A nanobody against UPF0102 protein BABL1_gene_376

The target is UPF0102 protein BABL1_gene_376 from Candidatus Dependentiae.

Target sequence: MKDKITLGLEGENLVAQYLEDKGFEIIDKNYRTKYGEIDIIARNNDLISFVEVKLRQNPKFYLSDLISLSKQNKIIRTALNYTMVKGLSNYILRFDVALVEVFNDTVNINYIENAFTKLD

Starting nanobody, numbered sequentially along the chain: QVQLQESGGGLVQAGGSLRLSCAASGSGTSGRSMTWYRQAPGKQREWVATMWINGLATYASSVEGRFTLSRDNAKNTVYLQMNSLKPEDTAVYYCNLFMGLRLYWGQGTQVTVSS

The two are predicted to dock like this:
Amino acid sequence: MKDKITLGLEGENLVAQYLEDKGFEIIDKNYRTKYGEIDIIARNNDLISFVEVKLRQNPKFYLSDLISLSKQNKIIRTALNYTMVKGLSNYILRFDVALVEVFNDTVNINYIENAFTKLD
Amino acid sequence: QVQLQESGGGLVQAGGSLRLSCAASGSGTSGRSMTWYRQAPGKQREWVATMWINGLATYASSVEGRFTLSRDNAKNTVYLQMNSLKPEDTAVYYCNLFMGLRLYWGQGTQVTVSS
Repeated sequence: MKDKITLGLEGENLVAQYLEDKGFEIIDKNYRTKYGEIDIIARNNDLISFVEVKLRQNPKFYLSDLISLSKQNKIIRTALNYTMVKGLSNYILRFDVALVEVFNDTVNINYIENAFTKLD
Repeated sequence: QVQLQESGGGLVQAGGSLRLSCAASGSGTSGRSMTWYRQAPGKQREWVATMWINGLATYASSVEGRFTLSRDNAKNTVYLQMNSLKPEDTAVYYCNLFMGLRLYWGQGTQVTVSS
């Protein structure tokens, strides 16, 4: 049985594999710039999803409590940098949040599409 | 029934090489991403490498450049070629598959690297 202490090292990989099952291609992980970082970058056709992964330990799920406005802005800025650097300007951008819990060998993923949007 | 069978572990001197295999069987396992973890005594299990569905391989920084994943889709088997082994690589290596929101583990294979 896998304990909760190892979840943080693999939670992102589990979400990425969940996305593969939904038809996404994983195109980058742990992308970092001086502006911030993005846990998972996944593509499905003309859509690129930038995904923040959170270990779920509390059943309360207000979106504002999940990711601060400051963190949202860092993710958006980093995503825009990614699209510019990689030449992906014609893609639809989406910002998602995944809540992950592992108990024994069972994984619960609460996946929130469009958890926040670009401010402009 | 999903089963994972690791093989290829053993005792090797520092600087040596080993090749681990993980064969997956059972309904729904074909072509799925497969992951290697390792656990040394008294330490937390740590991620080593993942072979993604599209053929991409990603590695932990501690093994990048020394370990190489490959896959034989016909045998539904993933291989981990471990070169330039160090005593710090000593651990039980586990193969893992994530399917249907459930984790499946092999029994593990011991790798011991002597100085």

All structures and changes in binding described here are predictions, not measurements.

The first design mutates the nanobody's Arg32 to Lys and Arg102 to Lys. Arg32, in CDR1, forms a salt bridge with target Asp21, while Arg102, in CDR3, only grazes target Asp105. The variant is predicted to bind about as well as the starting nanobody. Lys32 keeps the bridge and Lys102 stays peripheral, so conserving the charges seems sufficient. The starting sequence remains the working design.

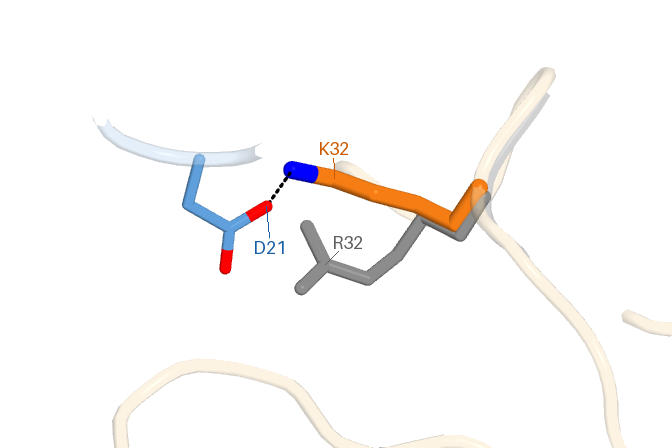
Arg32 to Lys beside target Asp21, with the old side chain in gray, the new one in orange and target residues in blue. Each close-up shows one of several predicted models, with close polar atoms joined by dashes; some don't hold up in repeat predictions, and the text doesn't count them.

Next come Arg32 to Tyr, Ser33 to Arg and Ile53 to Phe. Besides the Arg32 bridge, these involve Ser33, which lies against target Gln17 and hydrogen bonds to Glu20, and Ile53 in CDR2, which meets that glutamate through packing and a backbone hydrogen bond. Following these mutations, the nanobody is expected to bind much more weakly. No reliable pose emerges. Losing the charge at 32 or crowding the target helix could each be responsible.

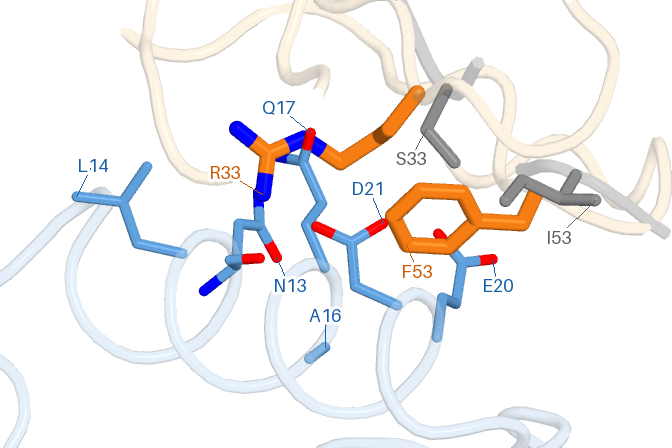
Ile53 to Phe and Ser33 to Arg, overlaid on the earlier pose, near target Gln17, Glu20 and Asp21.

Another design pairs Ile53 to Val with Asn54 to Asp. Ile53 rests on target Glu20, and Asn54 hydrogen bonds to target Glu25. With this pair, the modelled complex seems far more loosely bound, and its arrangement is uncertain. Asp54 would bring a negative charge to an acidic patch, a plausible cause, though the shorter Val53 may also cost packing.

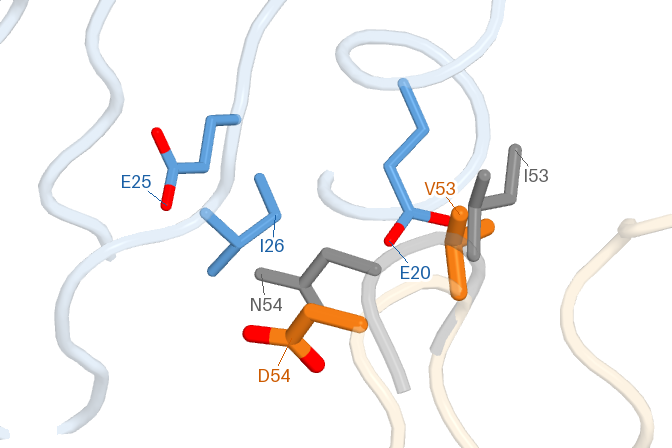
Asn54 to Asp and Ile53 to Val near target Glu20, Glu25 and Ile26.

Ser33 to Ile is then combined with Phe98 to Ala. The serine bonds to target Glu20, and Phe98, in CDR3, lies against target Leu14, Gln17, Val107 and Ile109. For this variant, the predicted strength of binding shrinks sharply, and the nanobody cannot be placed with confidence. Isoleucine cannot replace the hydroxyl's hydrogen bond, and alanine would leave a largely hydrophobic patch uncovered.

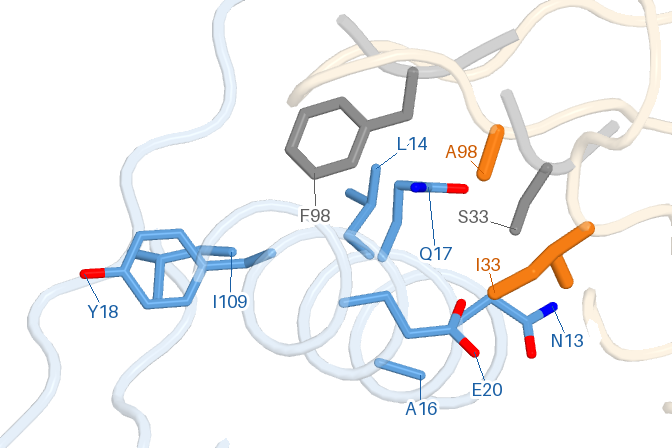
Phe98 to Ala and Ser33 to Ile near target Leu14, Gln17, Glu20 and Ile109.

The following design has Asn54 to Tyr and Leu103 to Trp. Asn54 is the partner of target Glu25, while Leu103, in CDR3, touches target Asp105 and Val107 and makes a backbone-to-backbone hydrogen bond with the former. Against the working design, this pair likely loses heavily on predicted binding. There is no dependable pose to inspect, but either large ring might be hard to accommodate.

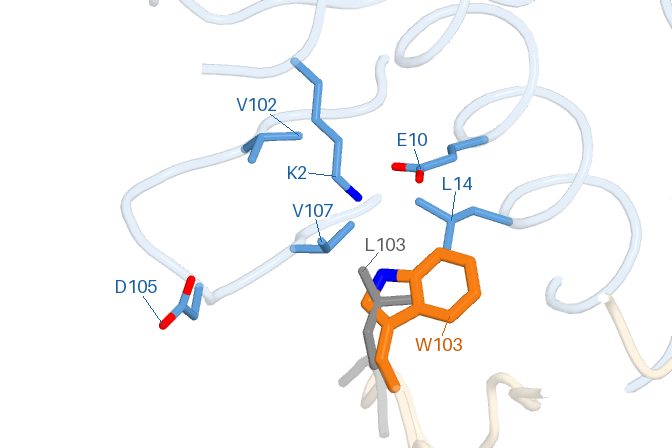
Leu103 to Trp near target Leu14, Val102, Asp105 and Val107.

Now Asn54 to Phe joins Phe98 to Tyr and Leu101 to Val. In the working design, Asn54 bonds to target Glu25, Phe98 covers the patch around target Leu14, and the Leu101 backbone pairs with that of target Val107. This variant is predicted to be a much weaker binder, with no well-defined pose. Removing a polar group at 54, burying a hydroxyl at 98 and shortening 101 are all possible causes.

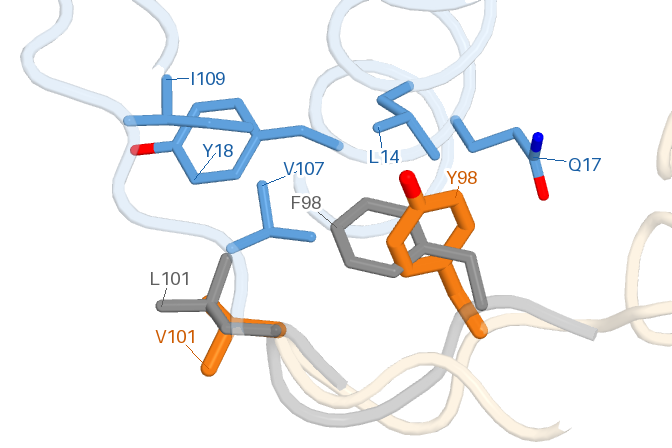
Phe98 to Tyr and Leu101 to Val, overlaid on the earlier pose, near target Leu14, Tyr18, Val107 and Ile109.

Arg32 to Asn and Asn54 to Leu alter the residues that engage target Asp21 and Glu25, respectively. Following these mutations, the computed binding is far weaker, and no convincing placement is found. Asn32 has no charge and Leu54 no side-chain hydrogen bond donor, so two polar attachments are probably lost together.

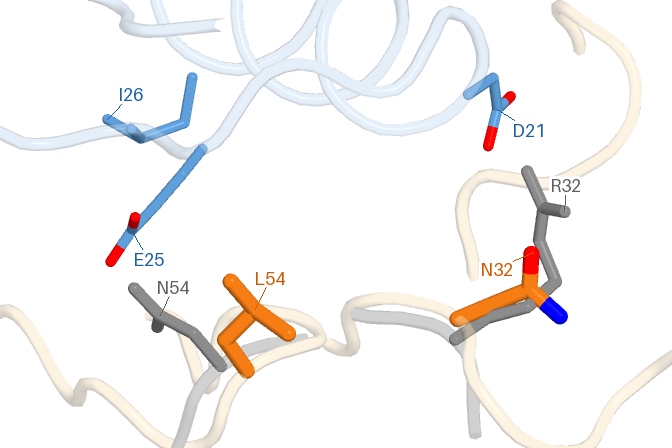
Asn54 to Leu and Arg32 to Asn, overlaid on the earlier pose, near target Asp21, Glu25 and Ile26.

The next design carries Ile53 to Arg and Gly100 to Asn. Ile53 sits against target Glu20, whereas Gly100, in CDR3, has no consistent target contact. With these mutations, the modelled complex seems more tightly bound. Arg53 keeps both the packing and the backbone bond to Glu20 and adds a salt bridge to target Asp21, while Asn100 makes no lasting contact. Extra positive charge beside the acidic helix is the likeliest explanation, although the mutations are not tested separately. This becomes the working design.

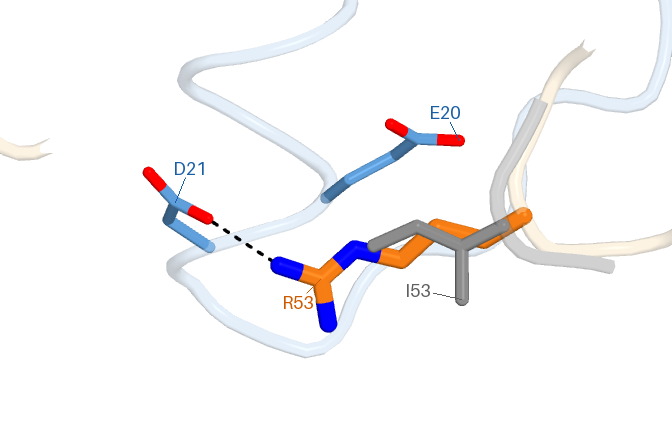
Ile53 to Arg beside target Glu20 and Asp21.

In CDR1, Ser33 to Trp is tried with Thr35 to Tyr. Ser33 contacts target Gln17 and Glu20, and Thr35 just brushes Gln17. For this variant, the expected strength of binding falls steeply. Trp33 spreads over target Asn13, Ala16, Gln17 and Glu20, and Tyr35 hydrogen bonds to Gln17 and the Asn13 backbone. Other polar contacts appear too, but the nanobody's Trp52 loses its packing against Asn13, Ala16 and Gln17. The new rings seem to compete with it for the same stretch of helix.

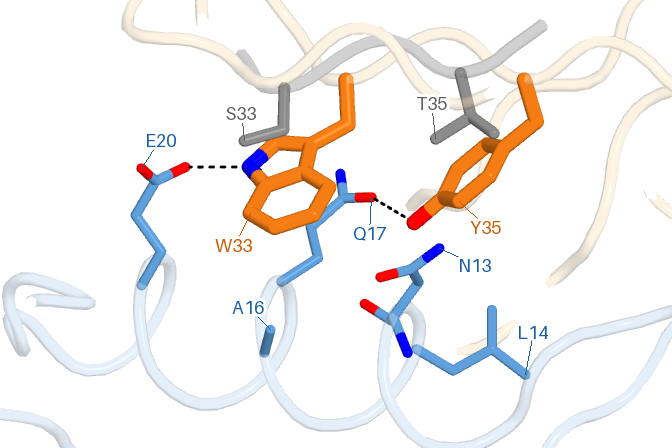
Ser33 to Trp and Thr35 to Tyr against target Asn13, Ala16, Gln17 and Glu20.

Then come Trp52 to Leu and Leu103 to Tyr. Trp52, in CDR2, spans target Asn13, Ala16, Gln17, Glu20, Ile26 and Lys29, and Leu103 contacts target Asp105 and Val107. Against the working design, this pair likely wins on predicted binding. Leu52 has a smaller footprint, on Ala16 and Lys29, while Tyr103 gives up the backbone bond to Asp105 but also reaches target Leu14.

The pose shifts as well. The nanobody's bridge from Arg53 to Asp21 and its Asn54 contacts with Glu25 disappear. In exchange, its framework engages, with Tyr37 hydrogen bonding to target Glu10, Arg45 bridging to Asp105 and Trp47 resting on Thr6. A smaller residue at 52 may let the framework settle closer, though Tyr103 could contribute as much. Both mutations enter the working design.

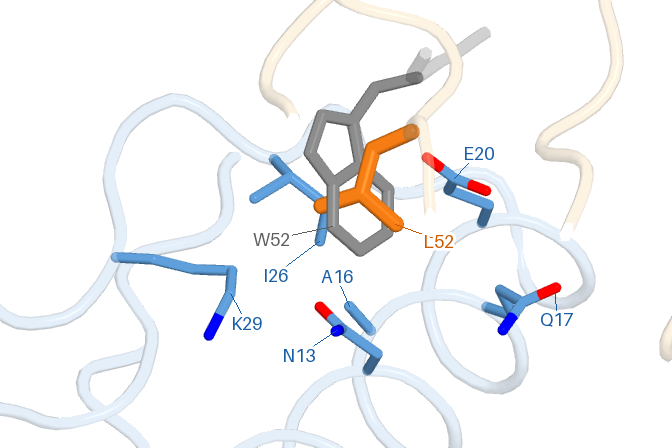
Trp52 to Leu among target Asn13, Ala16, Gln17, Glu20, Ile26 and Lys29.

The next mutations are Thr35 to Asn, Asn54 to Ser and Thr58 to Ser. Thr35 scarcely reaches target Gln17, Asn54 now hydrogen bonds to the backbone of target Ile26, and Thr58, in CDR2, bonds to target Asn13. The variant is predicted to be a stronger binder than the working design. Both serines preserve their predecessors' bonds, and Asn35 gains one to Gln17. The nanobody's Leu56 picks up packing against Ile26, while Arg53 loses its packing against Glu20. Small, neutral polar groups appear to suit these sites, and all three are carried forward without any one being singled out.

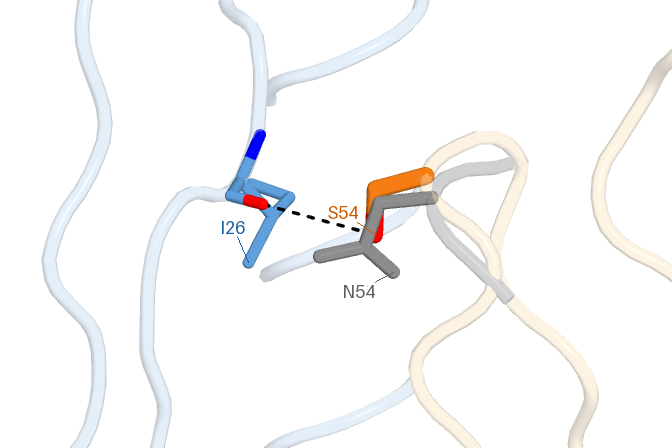
Asn54 to Ser beside target Ile26.

Within CDR2, Thr50 to Ile accompanies Leu52 to Asn. Thr50 touches target Asn13, and Leu52 now lies against target Ala16, Ile26 and Lys29. Following these mutations, the nanobody is expected to bind far more weakly. Ile50 extends to Gln17, and Asn52 trades its packing for hydrogen bonds to Glu20 and Lys29. The nanobody's Ser58 switches from Asn13 to Lys29, and its Trp47 and Ala60 leave target Thr6. Exposed hydrogen bonds probably compensate poorly for the lost nonpolar contacts.

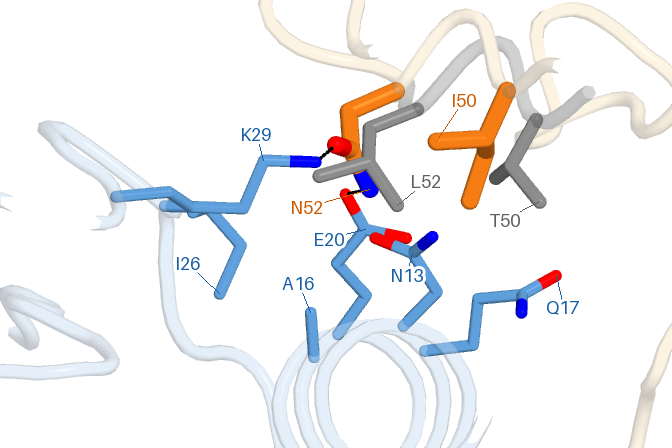
Leu52 to Asn and Thr50 to Ile near target Asn13, Gln17, Glu20 and Lys29.

Leu56 to Tyr and Phe98 to Trp follow. Leu56, in CDR2, rests on target Ile26 and Asp28, and Phe98 on target Leu14, Gln17 and Val107. With this pair, the modelled complex seems much more loosely bound. Tyr56 moves from Ile26 to Ile27, bonding to its backbone, and Trp98 no longer touches Leu14. The nanobody also loses contacts from Ser54 to Ile26, Ala60 to Thr6 and Leu101 to Ile109. The larger rings may hold the two surfaces apart.

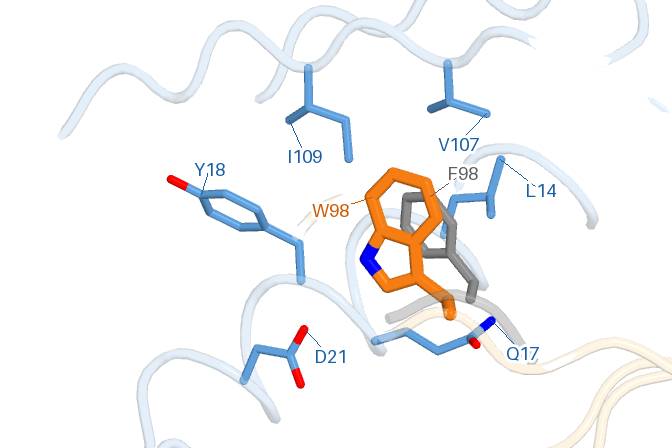
Phe98 to Trp near target Leu14, Gln17, Val107 and Ile109.

Another design makes Asn35 to His and Tyr103 to Phe. Asn35 hydrogen bonds to target Gln17, and Tyr103 lies against target Leu14, Asp105 and Val107. For this variant, the predicted strength of binding drops substantially. Yet His35 keeps the bond and adds packing, and Phe103 has the same partners as the tyrosine. The nanobody's Ala60 and Leu101 do lose touch with target Thr6 and Tyr18, but the contacts do not readily explain so large a fall.

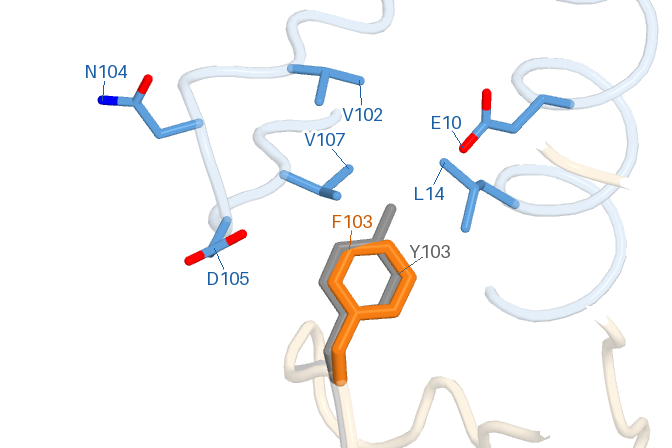
Tyr103 to Phe near target Leu14, Asp105 and Val107.

Asn35 to Asp is paired with Leu56 to Ala, changing the partner of target Gln17 and the residue covering target Ile26 and Asp28. Against the working design, these likely lose by a wide margin in computed binding. Asp35 still bonds to Gln17, but Ala56 makes no stable contact. The nanobody's Leu52 leaves Lys29, and its hydrogen bonds from Ser54 to Ile26 and Ser61 to Asp3 vanish. Trimming the leucine probably loosens CDR2, and a negative charge at 35 may also be unwelcome near this acidic helix.

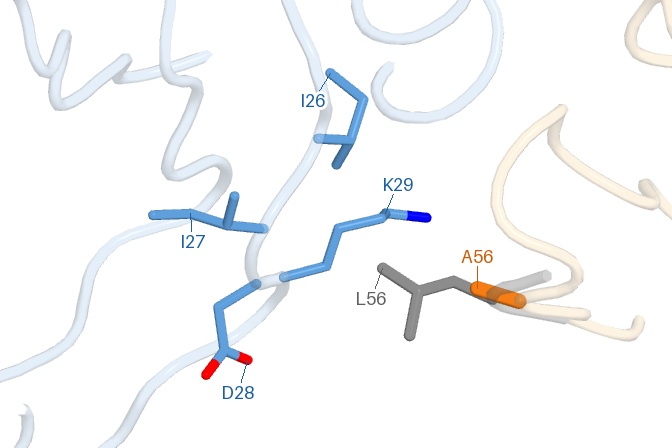
Leu56 to Ala beside target Ile26, Ile27, Asp28 and Lys29.

Leu52 to Trp restores the original residue, alongside Ala57 to Pro. Leu52 contacts target Ala16, Ile26 and Lys29, while Ala57 has no regular partner. The variant is predicted to be a far weaker binder. Trp52 regains its broad footprint, the nanobody's Arg53 and Ser54 add packing, and Pro57 stays clear of the target. However, the nanobody loses contacts from Ser33 to Gln17, Tyr37 to Glu10 and Trp47 to Thr6. This fits the idea that bulk at 52 hinders the framework's approach, although proline could also distort the loop.

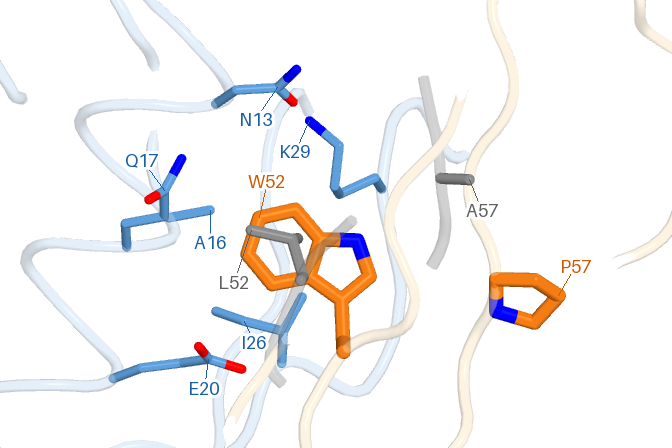
Leu52 to Trp and Ala57 to Pro near target Asn13, Ala16, Glu20, Ile26 and Lys29.

The best design overall is therefore the working design, which carries Thr35 to Asn, Trp52 to Leu, Ile53 to Arg, Asn54 to Ser, Thr58 to Ser, Gly100 to Asn and Leu103 to Tyr. It is predicted to bind far better than the start, through a confidently modelled interface.

Final sequence: QVQLQESGGGLVQAGGSLRLSCAASGSGTSGRSMNWYRQAPGKQREWVATMLRSGLASYASSVEGRFTLSRDNAKNTVYLQMNSLKPEDTAVYYCNLFMNLRYYWGQGTQVTVSS

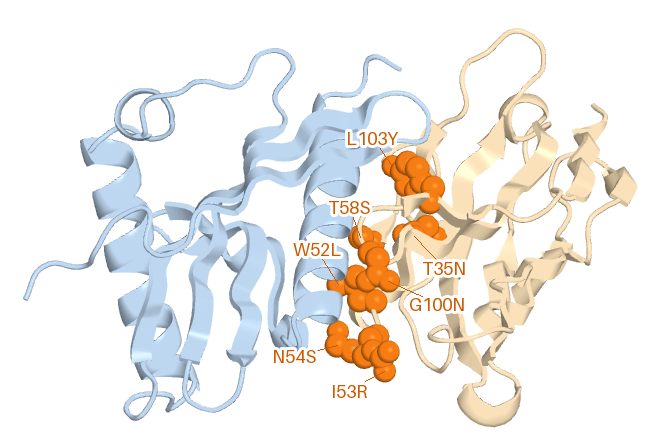
The whole final complex, with the target in pale blue, the nanobody in pale orange and the side chains that differ from the start as orange spheres.

The predictions favor a binder that meets the target's helix with positive or small, neutral polar side chains. On the nanobody, that means Arg32 facing target Asp21 (lysine served equally in the starting design), Ser33 at Glu20, Asn35 at Gln17, and Thr50 and Ser58 at Asn13. Arg53 and Asn100 end up making backbone hydrogen bonds to Glu20 and Asp21.

On either side, the favored packing is mostly hydrophobic and closely sized. The nanobody's Leu52 and Leu56 cover the area around target Ile26, whose backbone bonds to Ser54. Its Phe98, Leu101 and Tyr103 cover target Leu14, Tyr18, Val107 and Ile109, and its framework residues Tyr37, Trp47, Ala60 and Ser61 hold the stretch from target Asp3 to Glu10.

Since the mutations always came in groups, the warnings are inferences. The predictions argue against removing the charge at 32, enlarging 33, putting rings or acids at 35 or 54, and replacing Phe98 or Leu56. They also disfavor a bulky or polar residue at 52, and any added contact that comes at the cost of the framework's hold on the target.